The target was a bacterial thiamine pyrophosphate enzyme N-terminal TPP-binding domain-containing protein.

Target sequence: MVEKILDALNAHNINMATGVPDGWIVPIINGLSNDDRFDYIAAAREEECFGIAAGIAMSGKRVLVVMQNSGFLNSVGAYTTLCQKYQTPFVCLIAHRGGINDANGYDPNKYRSFEAITRGMNLFVHETTWETIATDIPKAMARSEGAGEPSFVTLTDRPAS

Starting minibinder: MSEEAERSLRRIRQLREDIFALVIRYARSSGKDTEEFVREFDSLADQLQAEFAELLRIIRENGDREGLDEYWALRR

Structure prediction before any mutation:
């Protein structure tokens, strides 16, 4: 599962990543951190990820951002002032926590707030699955580069294994 | 490409390197001085966008088809 995702990222020249851990995406972060094909830049706070990603994109490189949905909620200001202003393309992979499938963290307020805020900001948000994520991330990257804005890819369930 | 376009291209490459270096410093500081980062980033990003616009203007005015292909490769 993770190795297939990493191979797809490398095949599409997505060799940089930044993020903050979440239990659902930690396997992806560990894979990136332990693979010499990738440069993973851990951030102390989610809002830092958007400055880091905007700069990487502006320098002409592809980058994957990873975080939990509440991390984006805390980062809207940085997103608008750094990513939207300069039309930087990248993919943000979101652990969309708090929904019905989150056995340890049913929290409808953050789940619904993420839905409402991203819709109100007119963001491109695509729900992915662990089965299709290796295809969906490169596709979202291509969409992001064509549109001149970030694409969001959400997981609404934990990894199966 | 003309000498003028080559100078613009060198400026673009330098600006991209400067932006990347800024990002690495910011990441290593654990996000300290976010206001400073935003000011420096805005300055470099504005300069980069202006330089891309200038390079495109030069290439089009000179009818440089090879330069135009190179320009779009950079913008990707």
């Amino acid at each position: 599962m993770v190795e297939k995702i990493l191979d797809a990222l490398n095949a599409h020249n997505i060799n940089m990543a930044t993020g903050v851990p979440d239990g659902w995406i930690v396997p992806i972060i560990n894979g990136l951190s332990n693979d010499d094909r990738f440069d993973y830049i851990a951030a102390a706070r989610e809002e830092e990820c958007f400055g880091i990603a905007a700069g990487i994109a502006m320098s002409g490189k592809r980058v994957l951002v990873v975080m939990q949905n509440s991390g984006f909620l805390n980062s809207v200001g940085a997103y608008t002032t750094l990513c939207q202003k300069y039309q930087t393309p990248f993919v943000c992979l979101i652990a969309h926590r708090g929904g019905i499938n989150d056995a340890n963290g049913y929290d409808p307020n953050k789940y619904r707030s993420f839905e409402a805020i991203t819709r109100g900001m007119n963001l491109f948000v695509h729900e992915t699955t662990w089965e299709t994520i290796a295809t969906d991330i490169p596709k979202a990257m291509a969409r992001s580069e064509g549109a001149g804005e970030p694409s969001f890819v959400t997981l609404t369930d934990r990894p199966a294994s | 490409m003309s000498e003028e376009a080559e100078r613009s291209l060198r400026r673009i490459r330098q600006l991209r390197e400067d932006i990347f270096a800024l990002v690495i410093r910011y990441a290593r500081s654990s996000g300290k001085d976010t206001e400073e980062f935003v000011r420096e980033f805005d300055s470099l990003a504005d300069q980069l966008q202006a330089e891309f616009a200038e390079l495109l203007r030069i290439i089009r005015e000179n009818g440089d088809r090879e330069g135009l292909d190179e320009y779009w490769a950079l913008r990707r």

Every structure and binding change here came from a computer's assessment of predicted interfaces, and none was measured.

The first candidate combined L48Y and Q49K on the binder's second helix, where Leu48 rested against the target's Met58 and Gln49 grazed Met58 and Tyr86. The predicted outcome for engagement of the target was a loss. Tyr48 hydrogen-bonded to the Met58 backbone, but the binder's Arg16 gave up its own bond there, and Lys49 found no lasting partner. The tyrosine may simply have traded one bond for another.

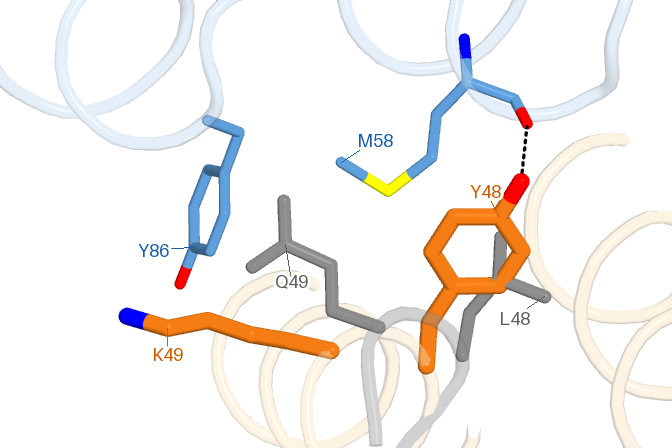
L48Y and Q49K beside the target's Met58 and Tyr86, with old side chains in gray, new ones in orange and target residues in blue. Here and below, any dashes link polar atoms that lie close in one sampled model; a bond that most other predictions lack is treated as absent in the text.

F20R changed a first-helix phenylalanine that lay against the target's Met16, Ser59 and Lys61. Relative to the template, the best design so far, it was predicted to be detrimental to binding. Arg20 lost that packing and brought a positive charge close to Lys61, so repulsion probably contributed.

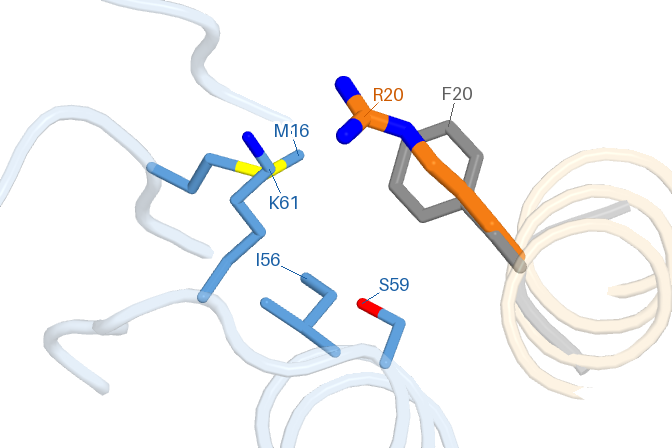
F20R with the target's Met16, Ile56, Ser59 and Lys61.

Next came R16Y with Q49V. The binder's Arg16 had bonded to the target's Met58 backbone and leaned on Ser59, while Gln49 only brushed the surface. In this variant, predicted recognition of the target was far poorer. Tyr16 lay across Met58, Ser59 and Gly60 without the hydrogen bond, and Val49 made no stable contact. Arginine may suit exposed backbone better, though valine, a poor helix former, could share the blame.

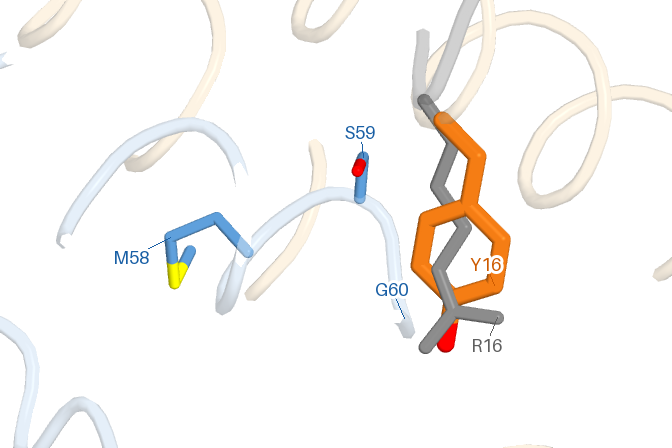
R16Y with the target's Met58, Ser59 and Gly60.

R76G removed the side chain of the binder's terminal residue, which was only just in reach of the target's Glu145. As I read the prediction, this was a non-event for binding. Gly76 remained in faint contact with Glu145, suggesting that the arginine contributed little in this template.

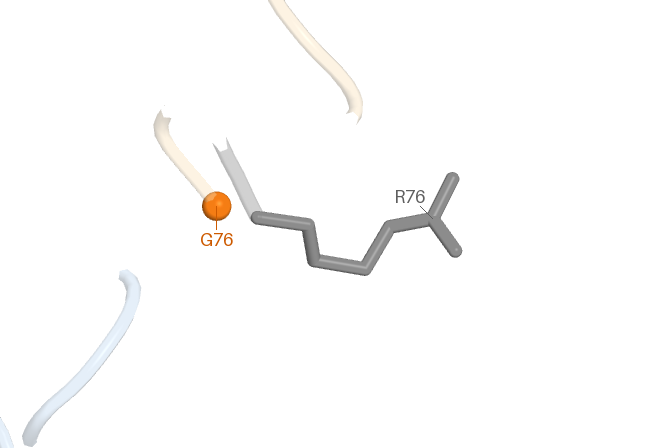
R76G, with no target residue near enough to be drawn.

F20L put a smaller hydrophobic residue where the binder's ring met the target's Met16, Ser59 and Lys61. The binder was expected to bind about as before. Leu20 kept only Lys61, and the binder's Ile19 slipped off Met58. The thinner packing did not explain the unchanged result, but an uncharged substitute was apparently tolerated.

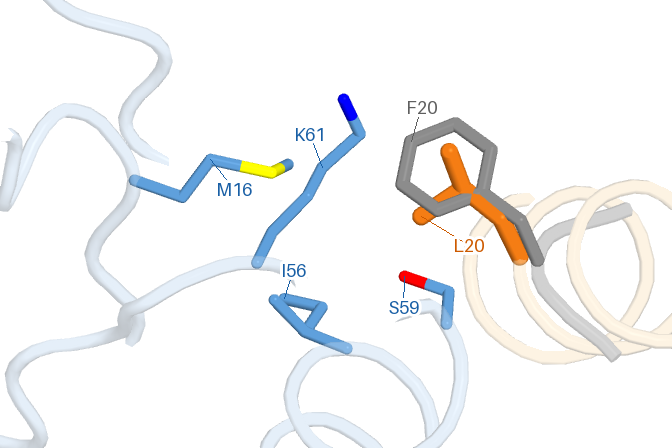
F20L with the target's Met16, Ile56, Ser59 and Lys61.

I19L and L48N altered both helices. The binder's Ile19 had covered the target's Gly55 and Met58, and Leu48 also touched Met58. The computed result was a loss of engagement. Both new residues reached Met58, but Leu19 missed Gly55 and the binder's Arg16 lost its backbone bond. Either the altered shape or a polar asparagine against methionine could have been responsible.

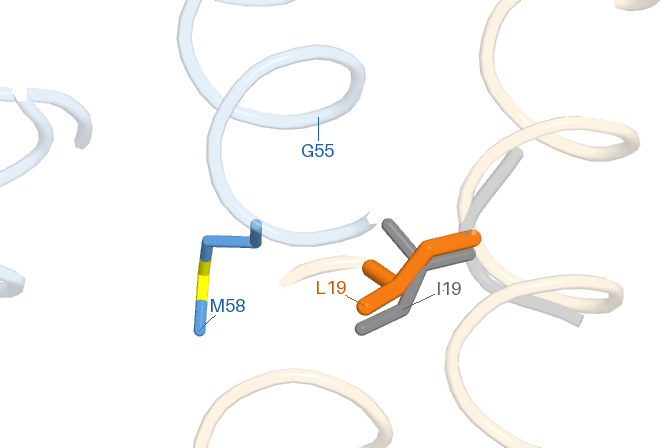
I19L with the target's Gly55 and Met58.

Another candidate paired R16Y with A27M, replacing the arginine bonded to the target's Met58 backbone and a small alanine tucked against the target's Ile52. The pair was predicted to be highly detrimental to binding. The binder could not be placed reliably, leaving no contacts to interpret. Both candidates containing Tyr16 had now fared badly, although neither tested it alone.

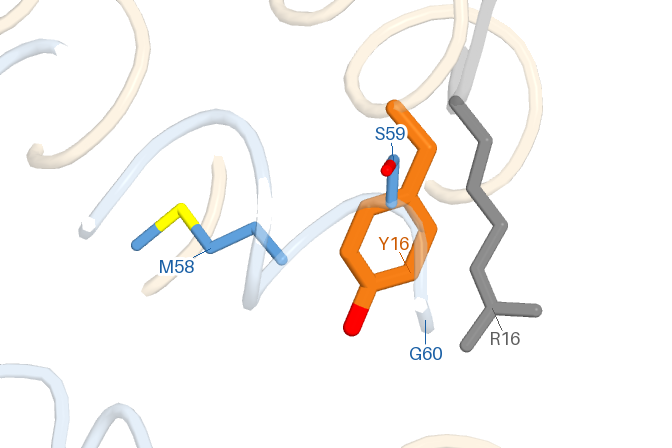
R16Y with the target's Met58, Ser59 and Gly60.

S30G and F41Y followed. The binder's loop residue Ser30 skimmed the target's Ala44 and Glu48, while Phe41, on the second helix, nestled among Ala54, Gly55, Met58, Leu82 and Tyr86. Modelled recognition of the target was intact. Gly30 stayed peripheral, and Tyr41 kept the ring's contacts while adding a hydrogen bond to the Leu82 backbone. The cost of taking a hydroxyl out of water may have offset that bond.

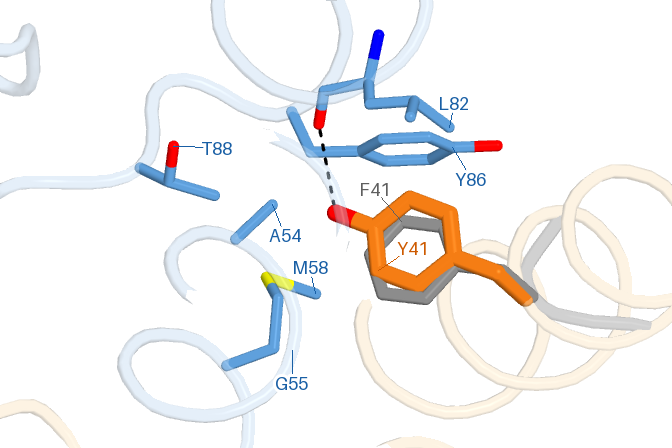
F41Y with the target's Ala54, Gly55, Met58, Leu82, Tyr86 and Thr88.

F37Y added a hydroxyl to a second-helix ring that sat on the target's Gly51. The way I see the prediction, it was a gain for binding, and this candidate became the template. Tyr37 kept the packing and hydrogen-bonded to the Gly51 backbone. Glycine leaves its backbone accessible, which probably let the ring lie close and anchor its tip. Elsewhere, the binder's Lys32 formed a salt bridge with the target's Glu48, while Tyr26 left Glu48 and Arg16 lost its bond to Met58.

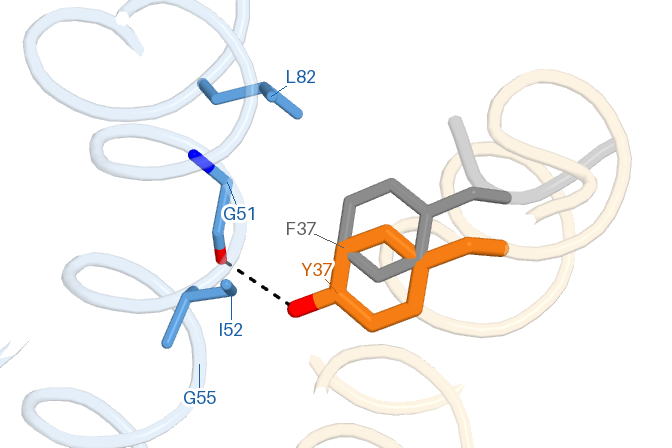
F37Y with the target's Gly51, Ile52, Gly55 and Leu82.

I24L and A45L were then tried on the new template. The binder's Ile24 had hardly reached the target's Met16 and Ile41, and Ala45 sat against Tyr86. The binder was now predicted to bind much less readily. Leu24 remained marginal, while Leu45 touched both Met58 and Tyr86. The binder's Ile19 lost Met58 and the Lys32 salt bridge disappeared, so the extra bulk may have displaced the binder.

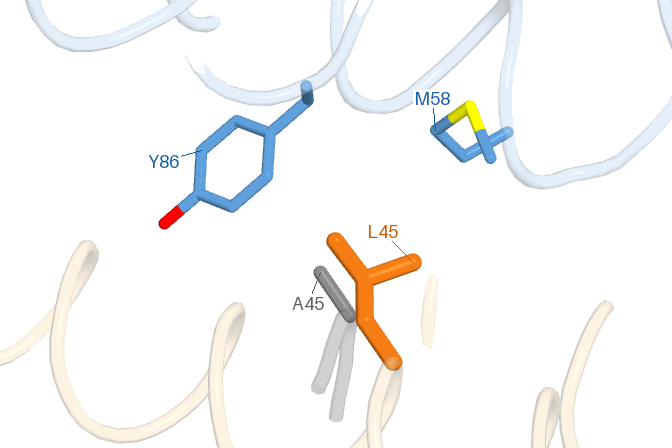
A45L with the target's Met58 and Tyr86.

F20M and A45K replaced the binder's ring on the target's Met16, Ser59 and Lys61 and its alanine on Tyr86. The predicted effect on engagement was a loss. Met20 touched Met16, Ile56 and Ser59, and Lys45 reached Met58 and Tyr86, but the binder's Val38 came off Leu82 and the Lys32 bridge was absent. Crowding at position 45 was again plausible, though not isolated.

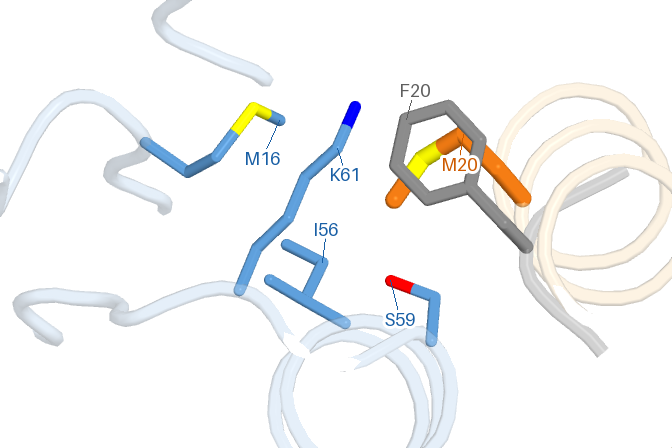
F20M with the target's Met16, Ile56, Ser59 and Lys61.

F20L was next combined with R76E. The binder's Phe20 still lay on the target's Met16, Ser59 and Lys61. In this template, Arg76 formed a salt bridge with the target's Glu145 and a bond to the Gly60 backbone, despite the like charge of Arg62 nearby. The pair was computed to be strongly detrimental to binding. Leu20 held only Lys61, while Glu76 lost both polar links and scarcely touched Glu145. Since F20L had been tolerated earlier, the charge reversal was the likelier cause, though the template had changed too.

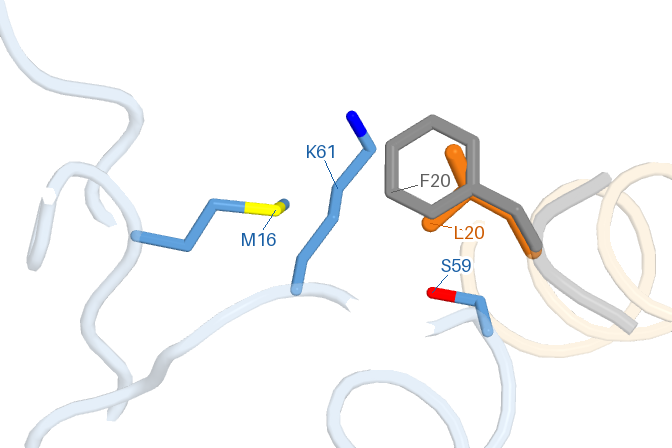
F20L with the target's Met16, Ser59 and Lys61.

Q49E put a negative charge on a binder residue at the fringe of the target's Met58 and Tyr86. Predicted recognition was poorer in this variant. Glu49 only grazed Met58, and the binder's Tyr26 took over from Lys32 at the target's Glu48. Such faint local contacts offered no clear explanation.

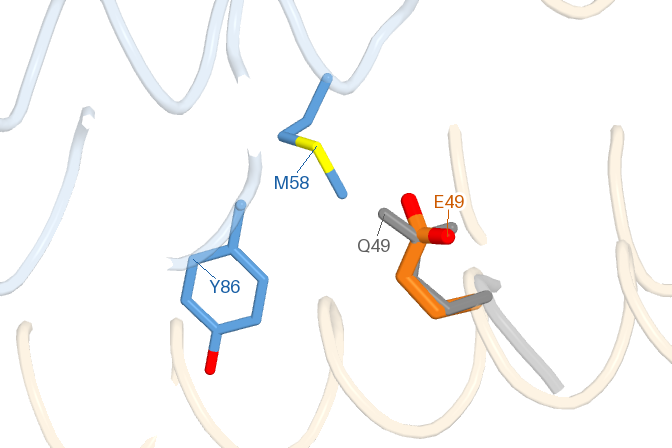
Q49E with the target's Met58 and Tyr86.

A45G removed the binder's methyl group from against the target's Tyr86. I read the prediction as a loss for binding. Gly45 made only glancing contact with Met58 and Tyr86, the binder's Leu48 left Met58, and the Lys32 bridge was gone. In this template, the methyl may have supported the surrounding packing or steadied the helix.

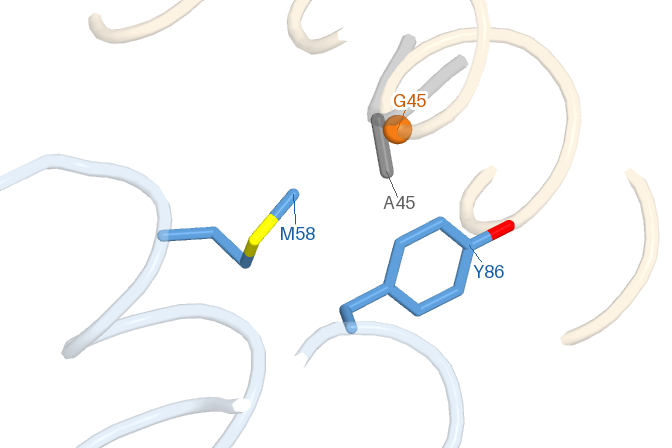
A45G with the target's Met58 and Tyr86.

F41S and D42H changed adjacent binder residues. Phe41 occupied the patch formed by the target's Ala54, Gly55, Met58, Leu82 and Tyr86, while Asp42 paired with Lys85 and hydrogen-bonded to Tyr86. The binder was expected to bind less readily. Ser41 had no persistent contact, and His42 kept packing and a backbone hydrogen bond with Tyr86 but no salt bridge. Leaving the hydrophobic patch uncovered probably hurt.

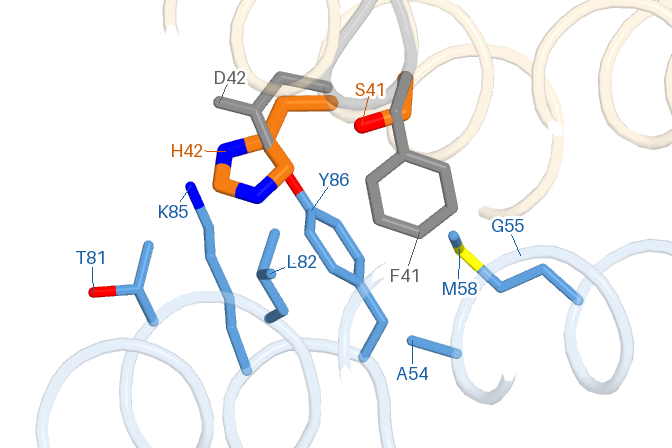
F41S and D42H with the target's Ala54, Gly55, Met58, Thr81, Leu82, Lys85 and Tyr86.

F41M and D46W replaced that same binder phenylalanine and an aspartate that hydrogen-bonded to the target's Tyr86. The modelled outcome for engagement was essentially no change. Met41 touched just Met58 and Tyr86, and Trp46 did not settle on the target. The binder's Arg16 regained its bond to Met58 and Ala45 packed there too, perhaps compensating. Position 41 did not seem to require a ring.

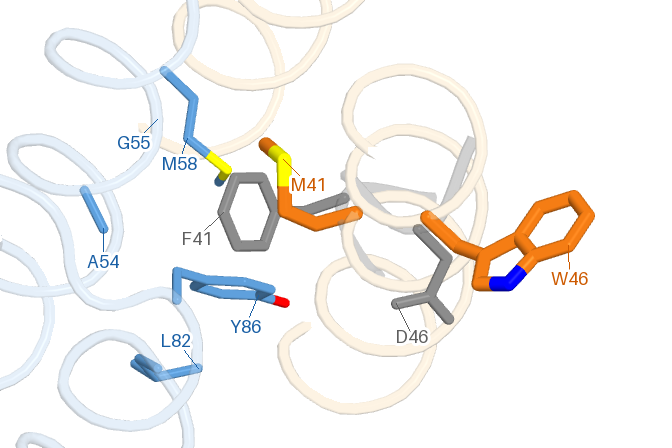
F41M and D46W with the target's Ala54, Gly55, Met58, Leu82 and Tyr86.

I19V and Y37G shortened the binder's isoleucine on the target's Gly55 and Met58 and removed the tyrosine bonded to Gly51. Relative to the template, they were predicted to be very detrimental to binding. Val19 kept only Gly55, Gly37 lost touch with the target, and the binder's Tyr26 came off Ile52. Losing Tyr37 probably mattered, given its earlier benefit, but valine's shorter reach could also have contributed.

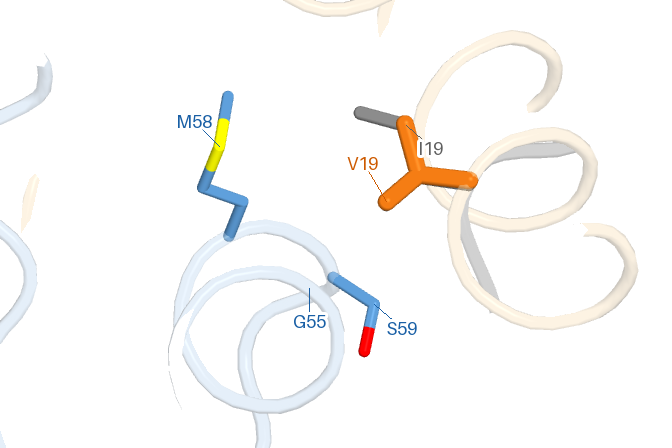
I19V with the target's Gly55, Met58 and Ser59.

F41L and D42M replaced the binder's ring in the patch around the target's Met58 and Leu82, along with the aspartate linked to Lys85 and Tyr86. In this variant, predicted recognition was better, and it became the template. Leu41 covered Gly55, Met58 and Leu82, while Met42 lay along Leu82, Lys85 and Tyr86, with a backbone hydrogen bond to Tyr86. The binder's Arg16 bond returned, and Ala45 and Asp46 gained packing on Met58 and Tyr86, respectively. Broader nonpolar coverage may have outweighed the lost Asp42 and Lys32 salt bridges, though neither replacement could be credited alone.

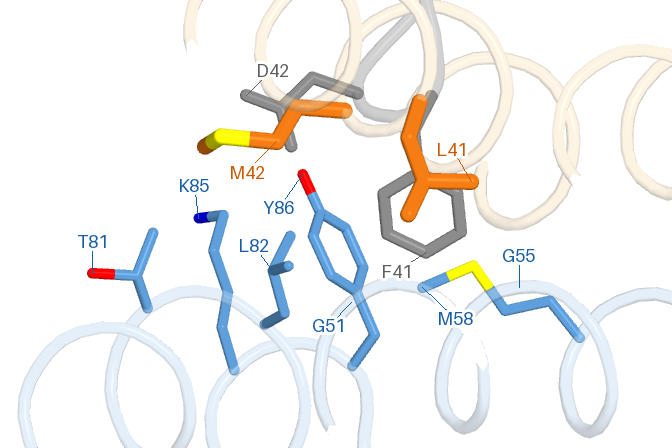
F41L and D42M with the target's Gly51, Gly55, Met58, Thr81, Leu82, Lys85 and Tyr86.

T34L and A45G both fell on the binder's second helix. Thr34 had brushed the target's Glu48, and Ala45 now rested on Met58 and Tyr86. To my eye, the prediction showed a gain for binding, and both replacements were kept. Leu34 packed against Glu47 and Glu48, presumably along their nonpolar stems, while Gly45 made little contact. The binder's Tyr26 bonded to Glu48, Gln49 bonded to the Lys85 backbone, and Leu48 packed on Met58, although Val23 left Ile52. A45G alone had been unfavorable, so either Leu34 outweighed it or glycine suited the remodelled neighborhood.

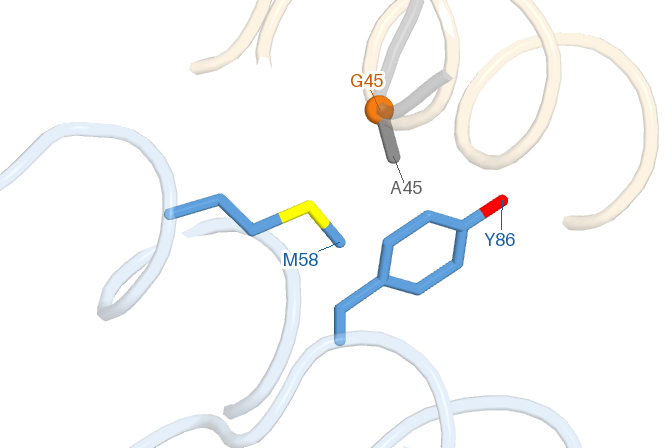
A45G with the target's Met58 and Tyr86.

That candidate was the best overall. It carried T34L, F37Y, F41L, D42M and A45G, all on the second helix, and was predicted to bind far better than the start, with a confidently modelled interface.

Final minibinder: MSEEAERSLRRIRQLREDIFALVIRYARSSGKDLEEYVRELMSLGDQLQAEFAELLRIIRENGDREGLDEYWALRR

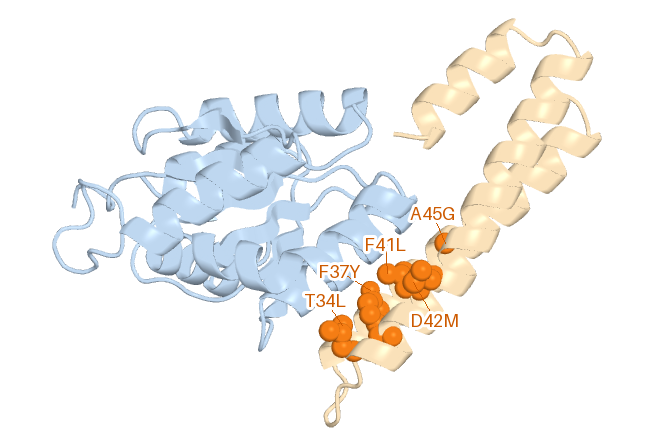
The final complex, with the target in pale blue, the binder in pale orange and side chains that differ from the start as orange spheres.

The predictions favored a binder that covered the target's Gly51, Gly55, Met58, Leu82 and Tyr86 with well-fitted nonpolar side chains and hydrogen-bonded to exposed backbone. Tyrosine at binder position 37, against Gly51, had the clearest support because it helped on its own. Position 41 suited a sizeable hydrophobic residue, best as leucine alongside methionine at 42. Leucine at 34 extended the interface to the target's Glu47 and Glu48 in the best design.

The binder's Arg16, Ile19 and Leu48 around the target's Met58 looked worth keeping, although they were only changed in pairs. Position 20 favored an uncharged, hydrophobic side chain. On the binder's polar rim, Tyr26 bonded to the target's Glu48, and Asp46 and Gln49 engaged Lys85 and Tyr86. The Lys32 salt bridge appeared dispensable.

The predictions argued against positive charge at binder position 20 near the target's Lys61, and against glutamate at 49 or, less certainly, at 76 near the target's Glu145. Stripping the side chain back at 37 or 41 and adding bulk at 45 also went with poorer predicted binding. Position 45 did best when small, with the choice between alanine and glycine possibly depending on its neighbors.